Engineer: The target is the crossover junction endodeoxyribonuclease RuvC from Acidobacteriota: MARVLGLDPGTRVTGWGLLDGDTRTVTAVEFGRLLPSRNLSRPAALASLTEHLGELLGRLTPDVVVIETPFTGRFPQAALALAETRGALLVALGRWGGEIVEIEPARVKAAVVGHGRAEKQQVAYVVRHALGLRAEPPPDAADALALALCHLRSVLP

The starting minibinder is: SIEELDDKIADLGDKYGILYIIAPYEQSPDSSKKDGRTADVNFSKGFSKKEKKEKAKEFKKEVKKLLKEDPELSDYSFALNINN

Folding the sequences together gives this model.
């Protein structure tokens, strides 16, 4: 059994999803979102994110954390905000000291949906059905679960 | 949806000086169980412990009112933890 935590950084909201898997089964253990108040300054929101991801890691005790590689698109302000969020998450992961795996977005989509150009609605739909969820998870959590699923599928025989 | 609930809870929290909410989803594969929400909240520094308890009580009351008044959300339960 492997416990795999996926993290999907957003500019404000971070999705997370924990899977437990072996050769026969994959189970969504828990998933959700980290929701900082809109009232926080950017530095305070990032500090809060670092602190609360650290608390979440201590509770969930994953064997490995999976996060997307950095985005380098055409929208520099959005890319900077995502890099800041990713940086805050990386500080928490560094303090935690466990195994971190980075996966490219196209590989996640290919592994989950079957092609690398899948839309977000396709990812949430496939994640829901692959994991037997009653409802589609929110996009941030769905992307986090997809990261964890991609890793589990790559390491399980 | 649970996503609508999360967004509404976060928006309500801003009015009460809540800085941060961890919002785990709890979905049972057996649909006979009611989904739940636990909000772990941190308040801004300017509030005493007494003020935080009063604000948390009001916030919890408003979330429960939100759940009762929206048929799509009425099946959710809600619990609140104060971290600071």
């Amino acid at each position: 059994m492997a416990r795999v935590l996926g993290l999907d950084p957003g500019t404000r909201v971070t999705g997370w999803g924990l899977l437990d898997g072996d050769t026969r089964t994959v189970t969504a253990v828990e998933f959700g979102r980290l929701l900082p108040s809109r009232n926080l300054s950017r530095p305070a929101a990032l500090a809060s994110l670092t602190e609360h991801l650290g608390e979440l890691l201590g509770r969930l005790t994953p064997d490995v954390v999976v996060i997307e590689t950095p985005f380098t698109g055409r929208f520099p302000q959005a890319a900077l905000a995502l890099a800041e969020t990713r940086g805050a998450l990386l500080v928490a992961l560094g303090r935690w000291g466990g195994e971190i795996v980075e996966i490219e977005p196209a590989r996640v989509k290919a592994a989950v949906v079957g092609h690398g150009r899948a839309e977000k609605q396709q990812v949430a739909y496939v994640v829901r059905h692959a994991l037997g969820l009653r409802a589609e998870p929110p996009p941030d959590a769905a992307d986090a679960l997809a990261l964890a699923l991609c890793h589990l599928r790559s390491v399980l025989p | 949806s649970i996503e609508e609930l999360d967004d509404k809870i976060a928006d309500l929290g801003d009015k009460y000086g809540i800085l941060y909410i961890i919002a785990p989803y709890e979905q049972s594969p057996d649909s006979s169980k009611k989904d739940g929400r636990t909000a772990d909240v941190n308040f801004s520094k300017g509030f005493s412990k007494k003020e935080k308890k009063e604000k948390a009580k009001e916030f919890k009351k408003e979330v429960k009112k939100l759940l009762k008044e929206d048929p799509e959300l009425s099946d959710y339960s809600f619990a609140l933890n104060i971290n600071n």

Analyst: The structures here are computed, so every effect on binding is a prediction and not a measurement.

Engineer: In the binder's first strand, P24 rests against target W16 and E30. What does P24->Q do?

Analyst: Predicted affinity is much higher, and this mutant becomes the working design. Glutamine stays against target W16 and hydrogen-bonds to E30 and R59, while binder I2 gains contact with target F31. The amide can both donate and accept hydrogen bonds, which probably suits a site with an acid beside a base.

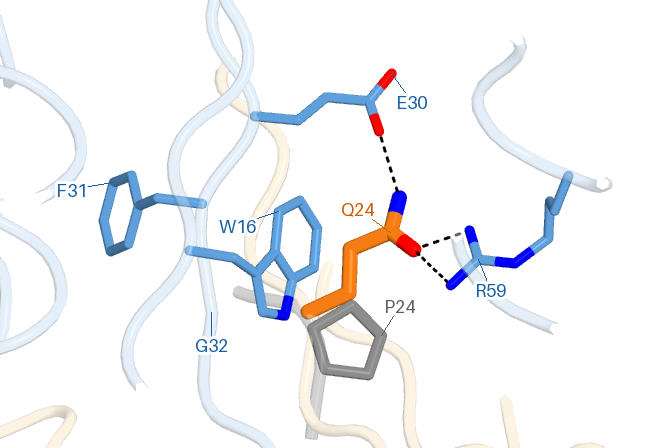
P24->Q near target W16, E30 and R59, with the old side chain gray, the new one orange and target residues blue. The close-ups each come from a single predicted structure, whose polar contacts are dashed; a bond that most other predictions lack is treated as absent in the text.

Engineer: What about I21->F/Q24->D/N42->L? Binder I21 pairs backbones with target L35, Q24 bonds to target E30 and R59, and N42 hydrogen-bonds to target H52.

Analyst: The mutant has far lower predicted affinity and no reliable pose. Aspartate is shorter than glutamine and might repel target E30, but its effect cannot be separated from the others.

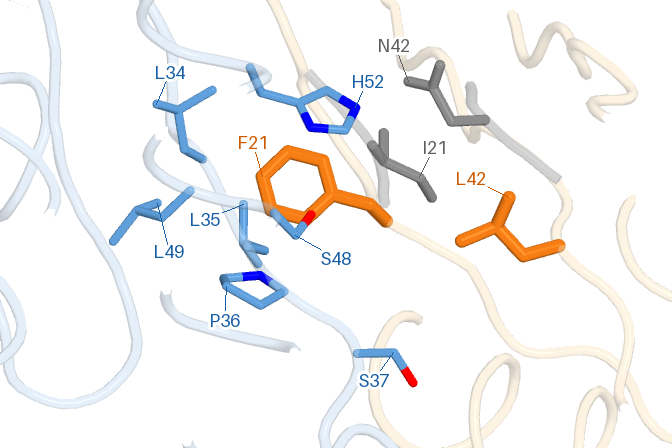
I21->F and N42->L beside target L34, L35 and H52.

Engineer: And I21->R/I22->V/Q24->Y? Along with binder I21 and Q24, this changes I22, which leans on target L34.

Analyst: Predicted affinity is again much lower, and the binder's placement is uncertain. Losing the amide between target E30 and R59 may matter, as may adding charge or trimming a hydrophobic side chain along the strand.

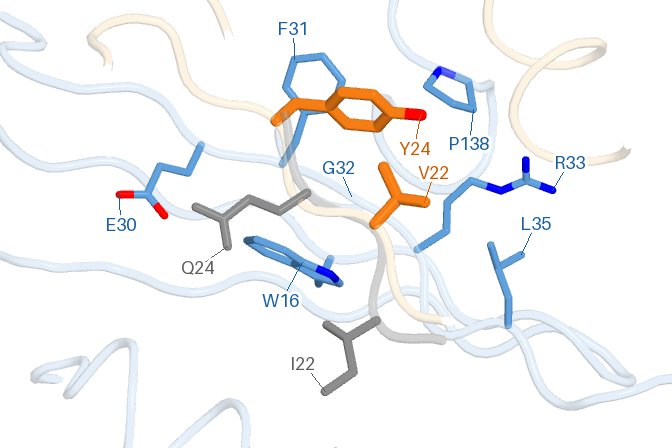
Q24->Y and I22->V, overlaid on the earlier pose, near target W16, E30 and R33.

Engineer: Binder D7, in the first helix, forms a salt bridge with target R33. How does D7->E fare?

Analyst: Predicted affinity is essentially unchanged, so D7 stays. The longer glutamate reaches target R12 and R38 as well as R33. Such salt bridges may add little when flexible side chains must give up water and freedom to form them.

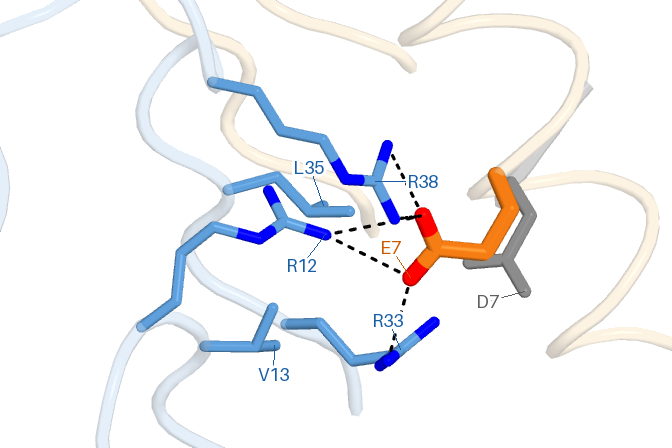
D7->E with target R12, R33 and R38.

Engineer: Take D14->E/A23->P. Binder D14 hydrogen-bonds to target S37, and A23 pairs backbones with target R33.

Analyst: The pair gives lower predicted affinity and is set aside. Glutamate turns to target R38, while proline keeps the backbone bond and touches target L35. Binder I21 stops packing against that leucine, and binder E26 against target E30. These contacts do not establish which substitution is responsible.

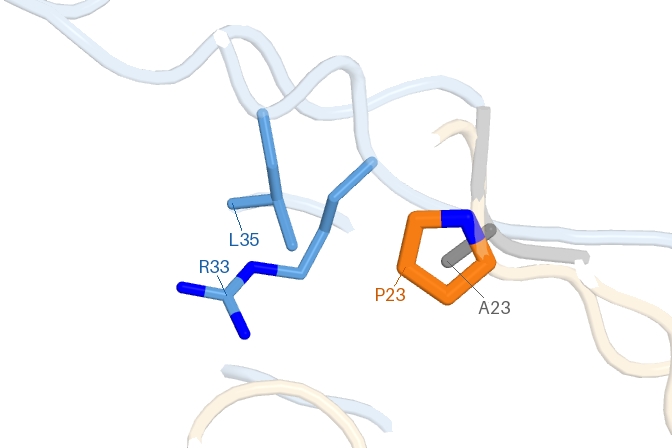
A23->P beside target R33 and L35.

Engineer: What happens with Y20->F/I22->F/Y25->E? Binder Y20 covers target L34, L35, P36, S48, L49 and H52. Binder I22 touches target L34, and Y25 both lies against target F31 and bonds to its backbone.

Analyst: Predicted affinity is far lower, and no convincing complex emerges. Phenylalanine might crowd position 22, or glutamate might be a poor neighbor for target F31, but neither is tested alone.

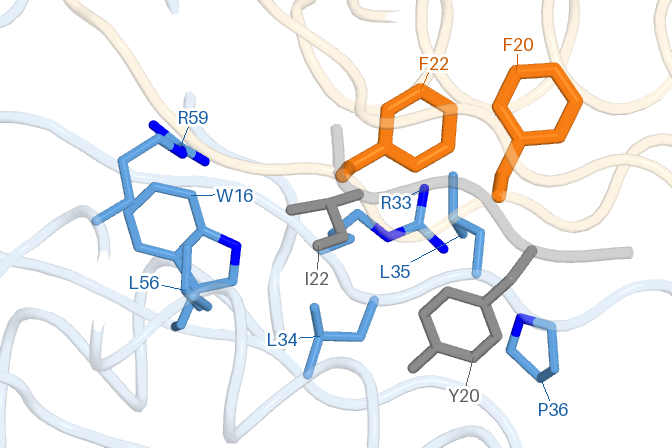
I22->F and Y20->F, overlaid on the earlier pose, near target W16, L34 and P36.

Engineer: Consider D14->K/Q24->E/Q27->N. Binder D14 bonds to target S37, and Q24 to target E30 and R59. In the binder's loop, Q27 bonds to the backbone of target V29, G132 and R134.

Analyst: This has much lower predicted affinity, with no trustworthy pose. Charge repulsion is a plausible cause, since lysine would sit near target R38 and glutamate near target E30.

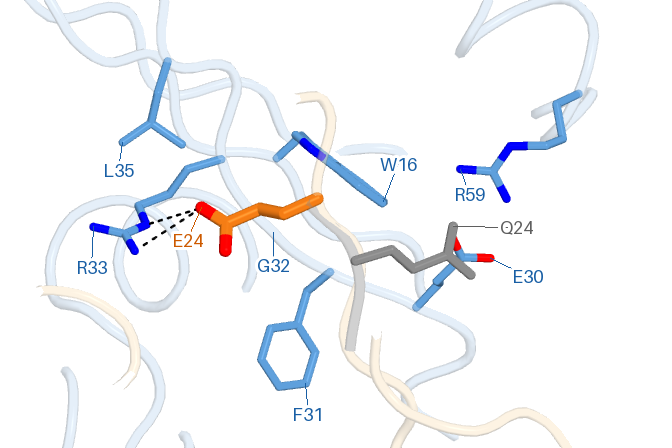
Q24->E near target W16, E30 and R59.

Engineer: How about L19->V/Y20->F/A23->P? Binder L19 and A23 pair with the backbone of target S37 and R33, and Y20 covers the patch around target L34 and L49.

Analyst: Predicted affinity is higher, and all three enter the working design. The backbone bonds persist, valine touches target L40, phenylalanine covers the same patch, and proline meets target R33 and L35. Binder I22 also reaches target W16, though I21 loses its packing on target L35. Better hydrophobic fit may explain the gain. Proline also appeared in a losing mutant, so that result did not rule it out.

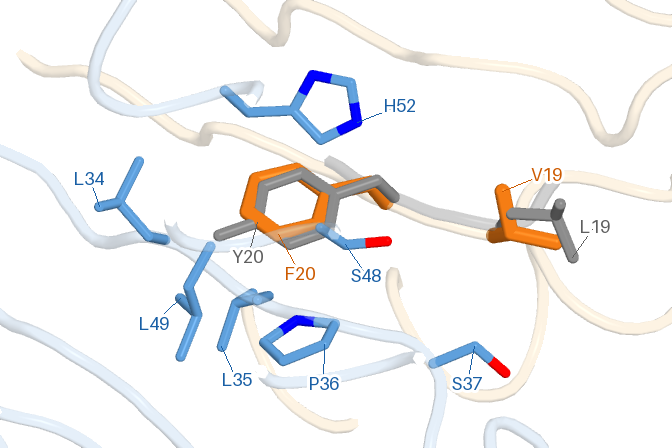
Y20->F and L19->V with target L34, P36, S37, L49 and H52.

Engineer: What of D14->N/I21->N/Y25->F? Binder D14 now bonds to target S37 and N39, I21 pairs with target L35, and Y25 contacts target F31 and A135.

Analyst: Much lower predicted affinity results, and the binding mode is unresolved. Asparagine favors strands less than isoleucine does, which could matter, but so could the lost charge or hydroxyl.

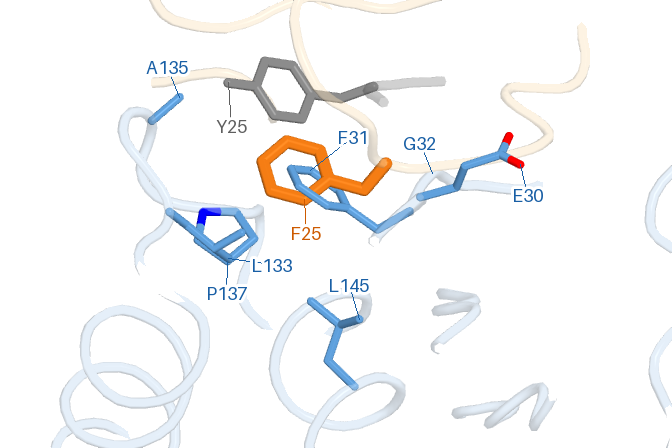
Y25->F, overlaid on the earlier pose, near target F31, L133 and A135.

Engineer: And D14->P/P29->N/D40->S? Binder D14 has those same bonds, P29 has no lasting target contact, and D40 only grazes target R59.

Analyst: Predicted affinity ends up far lower, without a dependable pose. Proline cannot make aspartate's side-chain hydrogen bonds and may distort the helix, although the other substitutions could contribute.

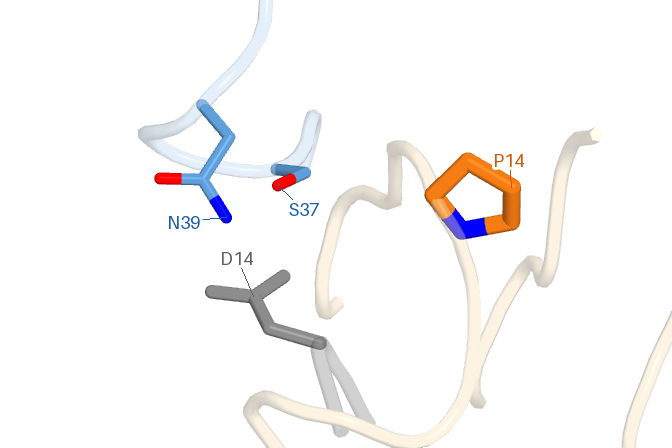
D14->P, overlaid on the earlier pose, beside target S37 and N39.

Engineer: Next is L5->F/D14->E/E26->T. Binder L5 makes no steady target contact, D14 bonds to target S37 and N39, and E26 sits close to target E30.

Analyst: With higher predicted affinity, this becomes the working design. Phenylalanine stays off the interface, glutamate bonds to target S37 and the R38 backbone, and threonine brushes target V29 and E30. Target R33 gains a hydrogen bond with binder E3 and loses a salt bridge with binder D6. Relieving repulsion at target E30 is a likely benefit, though it is not isolated.

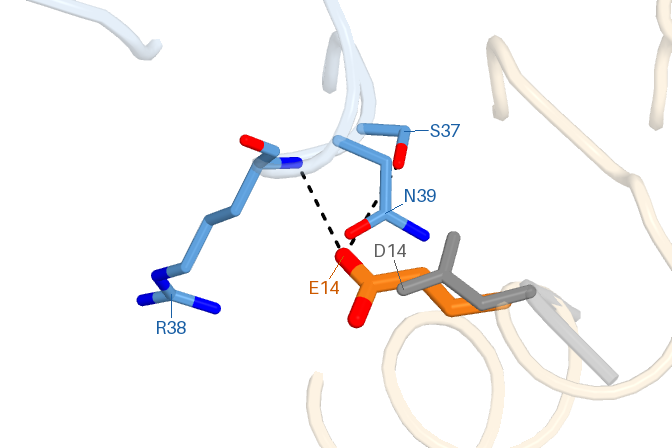
D14->E with target S37, R38 and N39.

Engineer: What does Q27->K/D40->F do? Binder Q27 still bonds to the backbone of target V29, G132 and R134, while D40, in the second strand, has no stable target partner.

Analyst: Predicted affinity is higher again, and both are kept. Lysine retains the backbone pairing with target V29 and lies along G132 and L133, giving up glutamine's other bonds. Phenylalanine settles against target R59, and binder K33 and D35 gain contacts with target R134. An aromatic face against arginine could help, as could the rearranged loop.

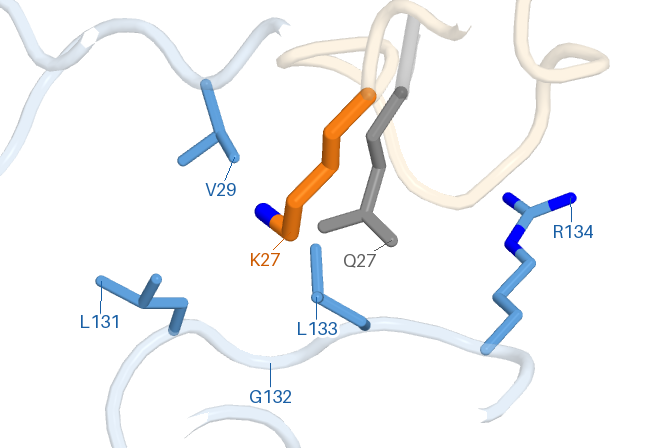
Q27->K near target V29, G132, L133 and R134.

Engineer: Binder I21 now contacts target L35 only through the backbone. What about I21->M?

Analyst: That substitution alone makes predicted affinity much lower. Methionine keeps the bond and even packs against target L35, but binder K27 loses its pairing with target V29, and binder I2 and E3 lose contacts with target A135 and P138, respectively. The beta-branched isoleucine may hold the strand in a shape that supports those distant contacts.

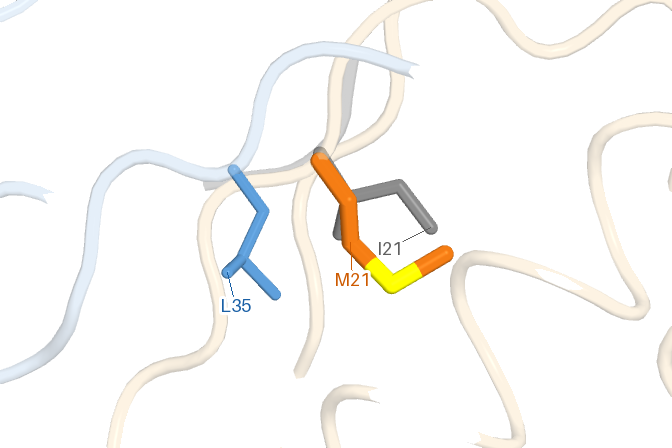
I21->M beside target L35.

Engineer: In the binder's loop, the S31 backbone hydrogen-bonds to target R134. How does S31->P turn out?

Analyst: Predicted affinity is far lower. Proline hardly reaches target R134, and although binder S28 picks up a bond there, binder I2 and E14 lose contacts elsewhere. The rigid ring probably reshapes the loop and shifts how the binder sits.

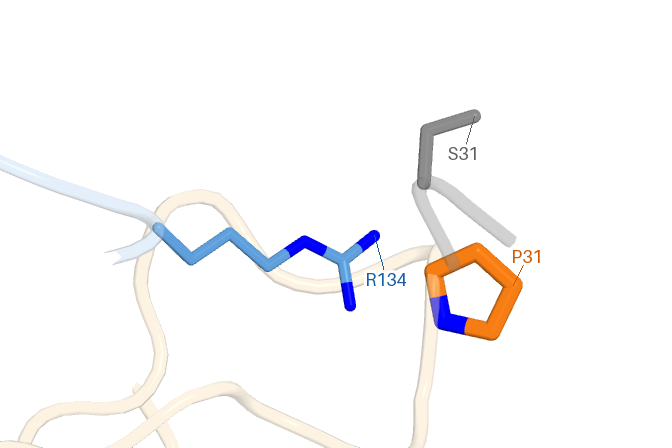
S31->P near target R134, with the old binder overlaid on the new pose.

Engineer: Binder D35 rests against target R134 and forms a salt bridge with it. What follows from D35->N?

Analyst: Despite the similar size, predicted affinity is much lower. Asparagine only skims target R134, and binder K33 loses its bond there. A new salt bridge from binder D75 to that arginine does not compensate, suggesting that the charge is needed at position 35 itself.

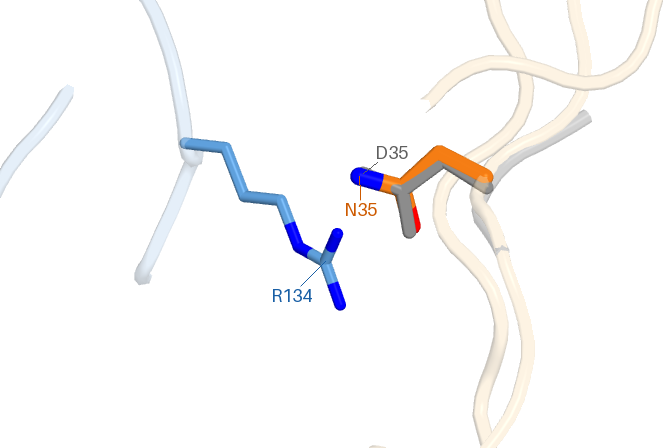
D35->N beside target R134.

Engineer: And D11->Q/V19->T? Binder D11 forms a salt bridge with target R38, while V19 pairs with target S37 and touches L40.

Analyst: Predicted affinity holds about level, and the working design stays as it is. Glutamine loses the salt bridge, which therefore seems dispensable. Threonine keeps valine's contacts, probably because it has the same branched shape.

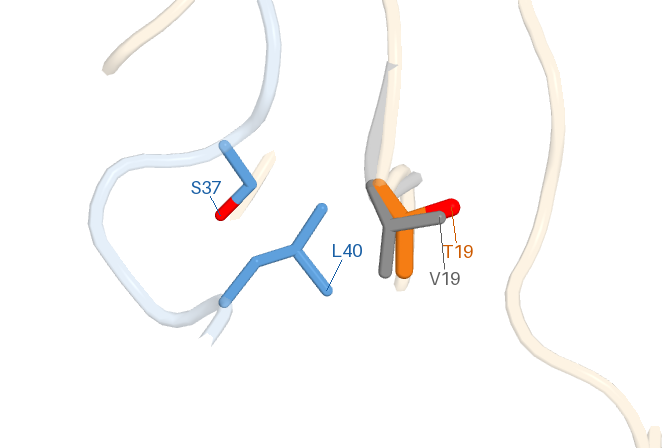
V19->T with target S37 and L40.

Engineer: How does E3->Y/F20->L/Y76->L compare? Binder E3 touches target P138 and P139, F20 covers the patch around target L34 and L49, and Y76 grazes target A135.

Analyst: Its predicted affinity is far lower. The new tyrosine lies along target E136 to P138, and binder L76 has no steady contact. Binder L20 only brushes target L35 and P36, so uncovering that patch is the likeliest cause, though the substitutions are not separated.

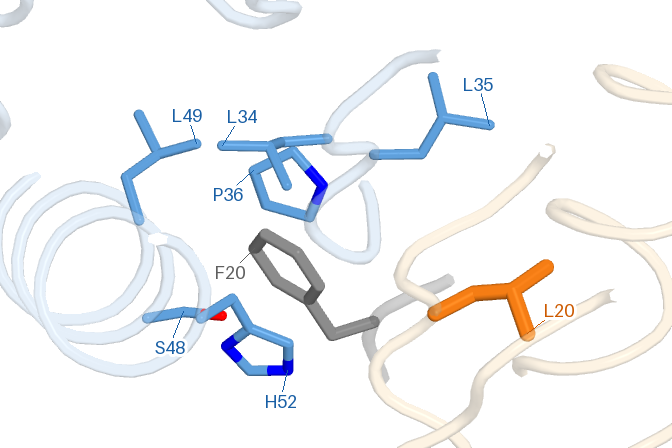
F20->L with target L34, L35, P36, S48, L49 and H52.

Engineer: What about D35->S/F40->N? Binder D35 has its salt bridge to target R134, and F40 lies against target R59.

Analyst: Predicted affinity is much lower, and the binder cannot be placed with confidence. That fits the earlier cost of neutralizing position 35, and removing the aromatic ring may add to it.

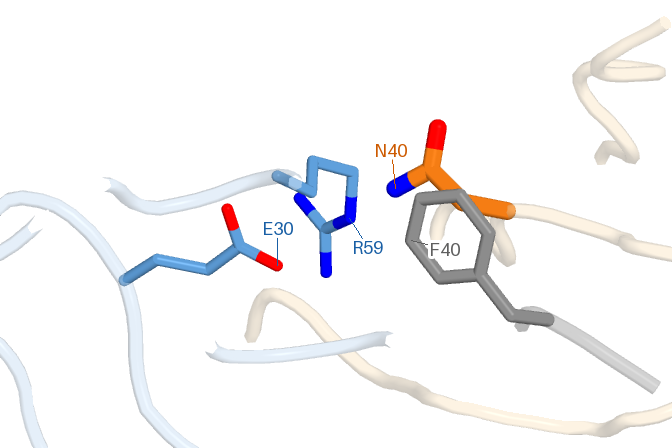
F40->N near target E30 and R59.

Engineer: Which design comes out best overall?

Analyst: The working design carrying L5->F/D14->E/L19->V/Y20->F/A23->P/P24->Q/E26->T/Q27->K/D40->F, whose predicted affinity is much higher than at the start: SIEEFDDKIADLGEKYGIVFIIPQYTKSPDSSKKDGRTAFVNFSKGFSKKEKKEKAKEFKKEVKKLLKEDPELSDYSFALNINN

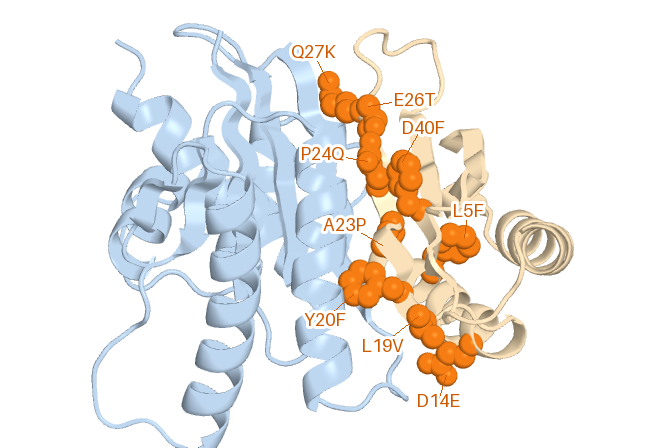
The final complex, with the target pale blue, the binder pale orange and side chains that differ from the start as orange spheres.

Engineer: What does this target want from a binder?

Analyst: The predictions favor a strand and adjoining loop, binder positions 19 to 27, paired with the target's backbone from S37 to V29. Single substitutions support isoleucine at 21, glutamine at 24 to bridge target E30 and R59, and, further along the binder, serine over proline at 31 and an acid at 35, both facing target R134.

Combined substitutions, less decisively, favor a small branched residue at binder position 19, an aromatic ring at 20 over the patch around target L34 and L49, isoleucine at 22 and tyrosine at 25. They also point to a neutral residue at 26 and an aromatic ring at 40 against target R59.

The predictions argue against acids near target E30, proline at binder position 14, and replacing binder I21 merely because it contacts the target through its backbone. Extra salt bridges from the first helix bring little predicted gain.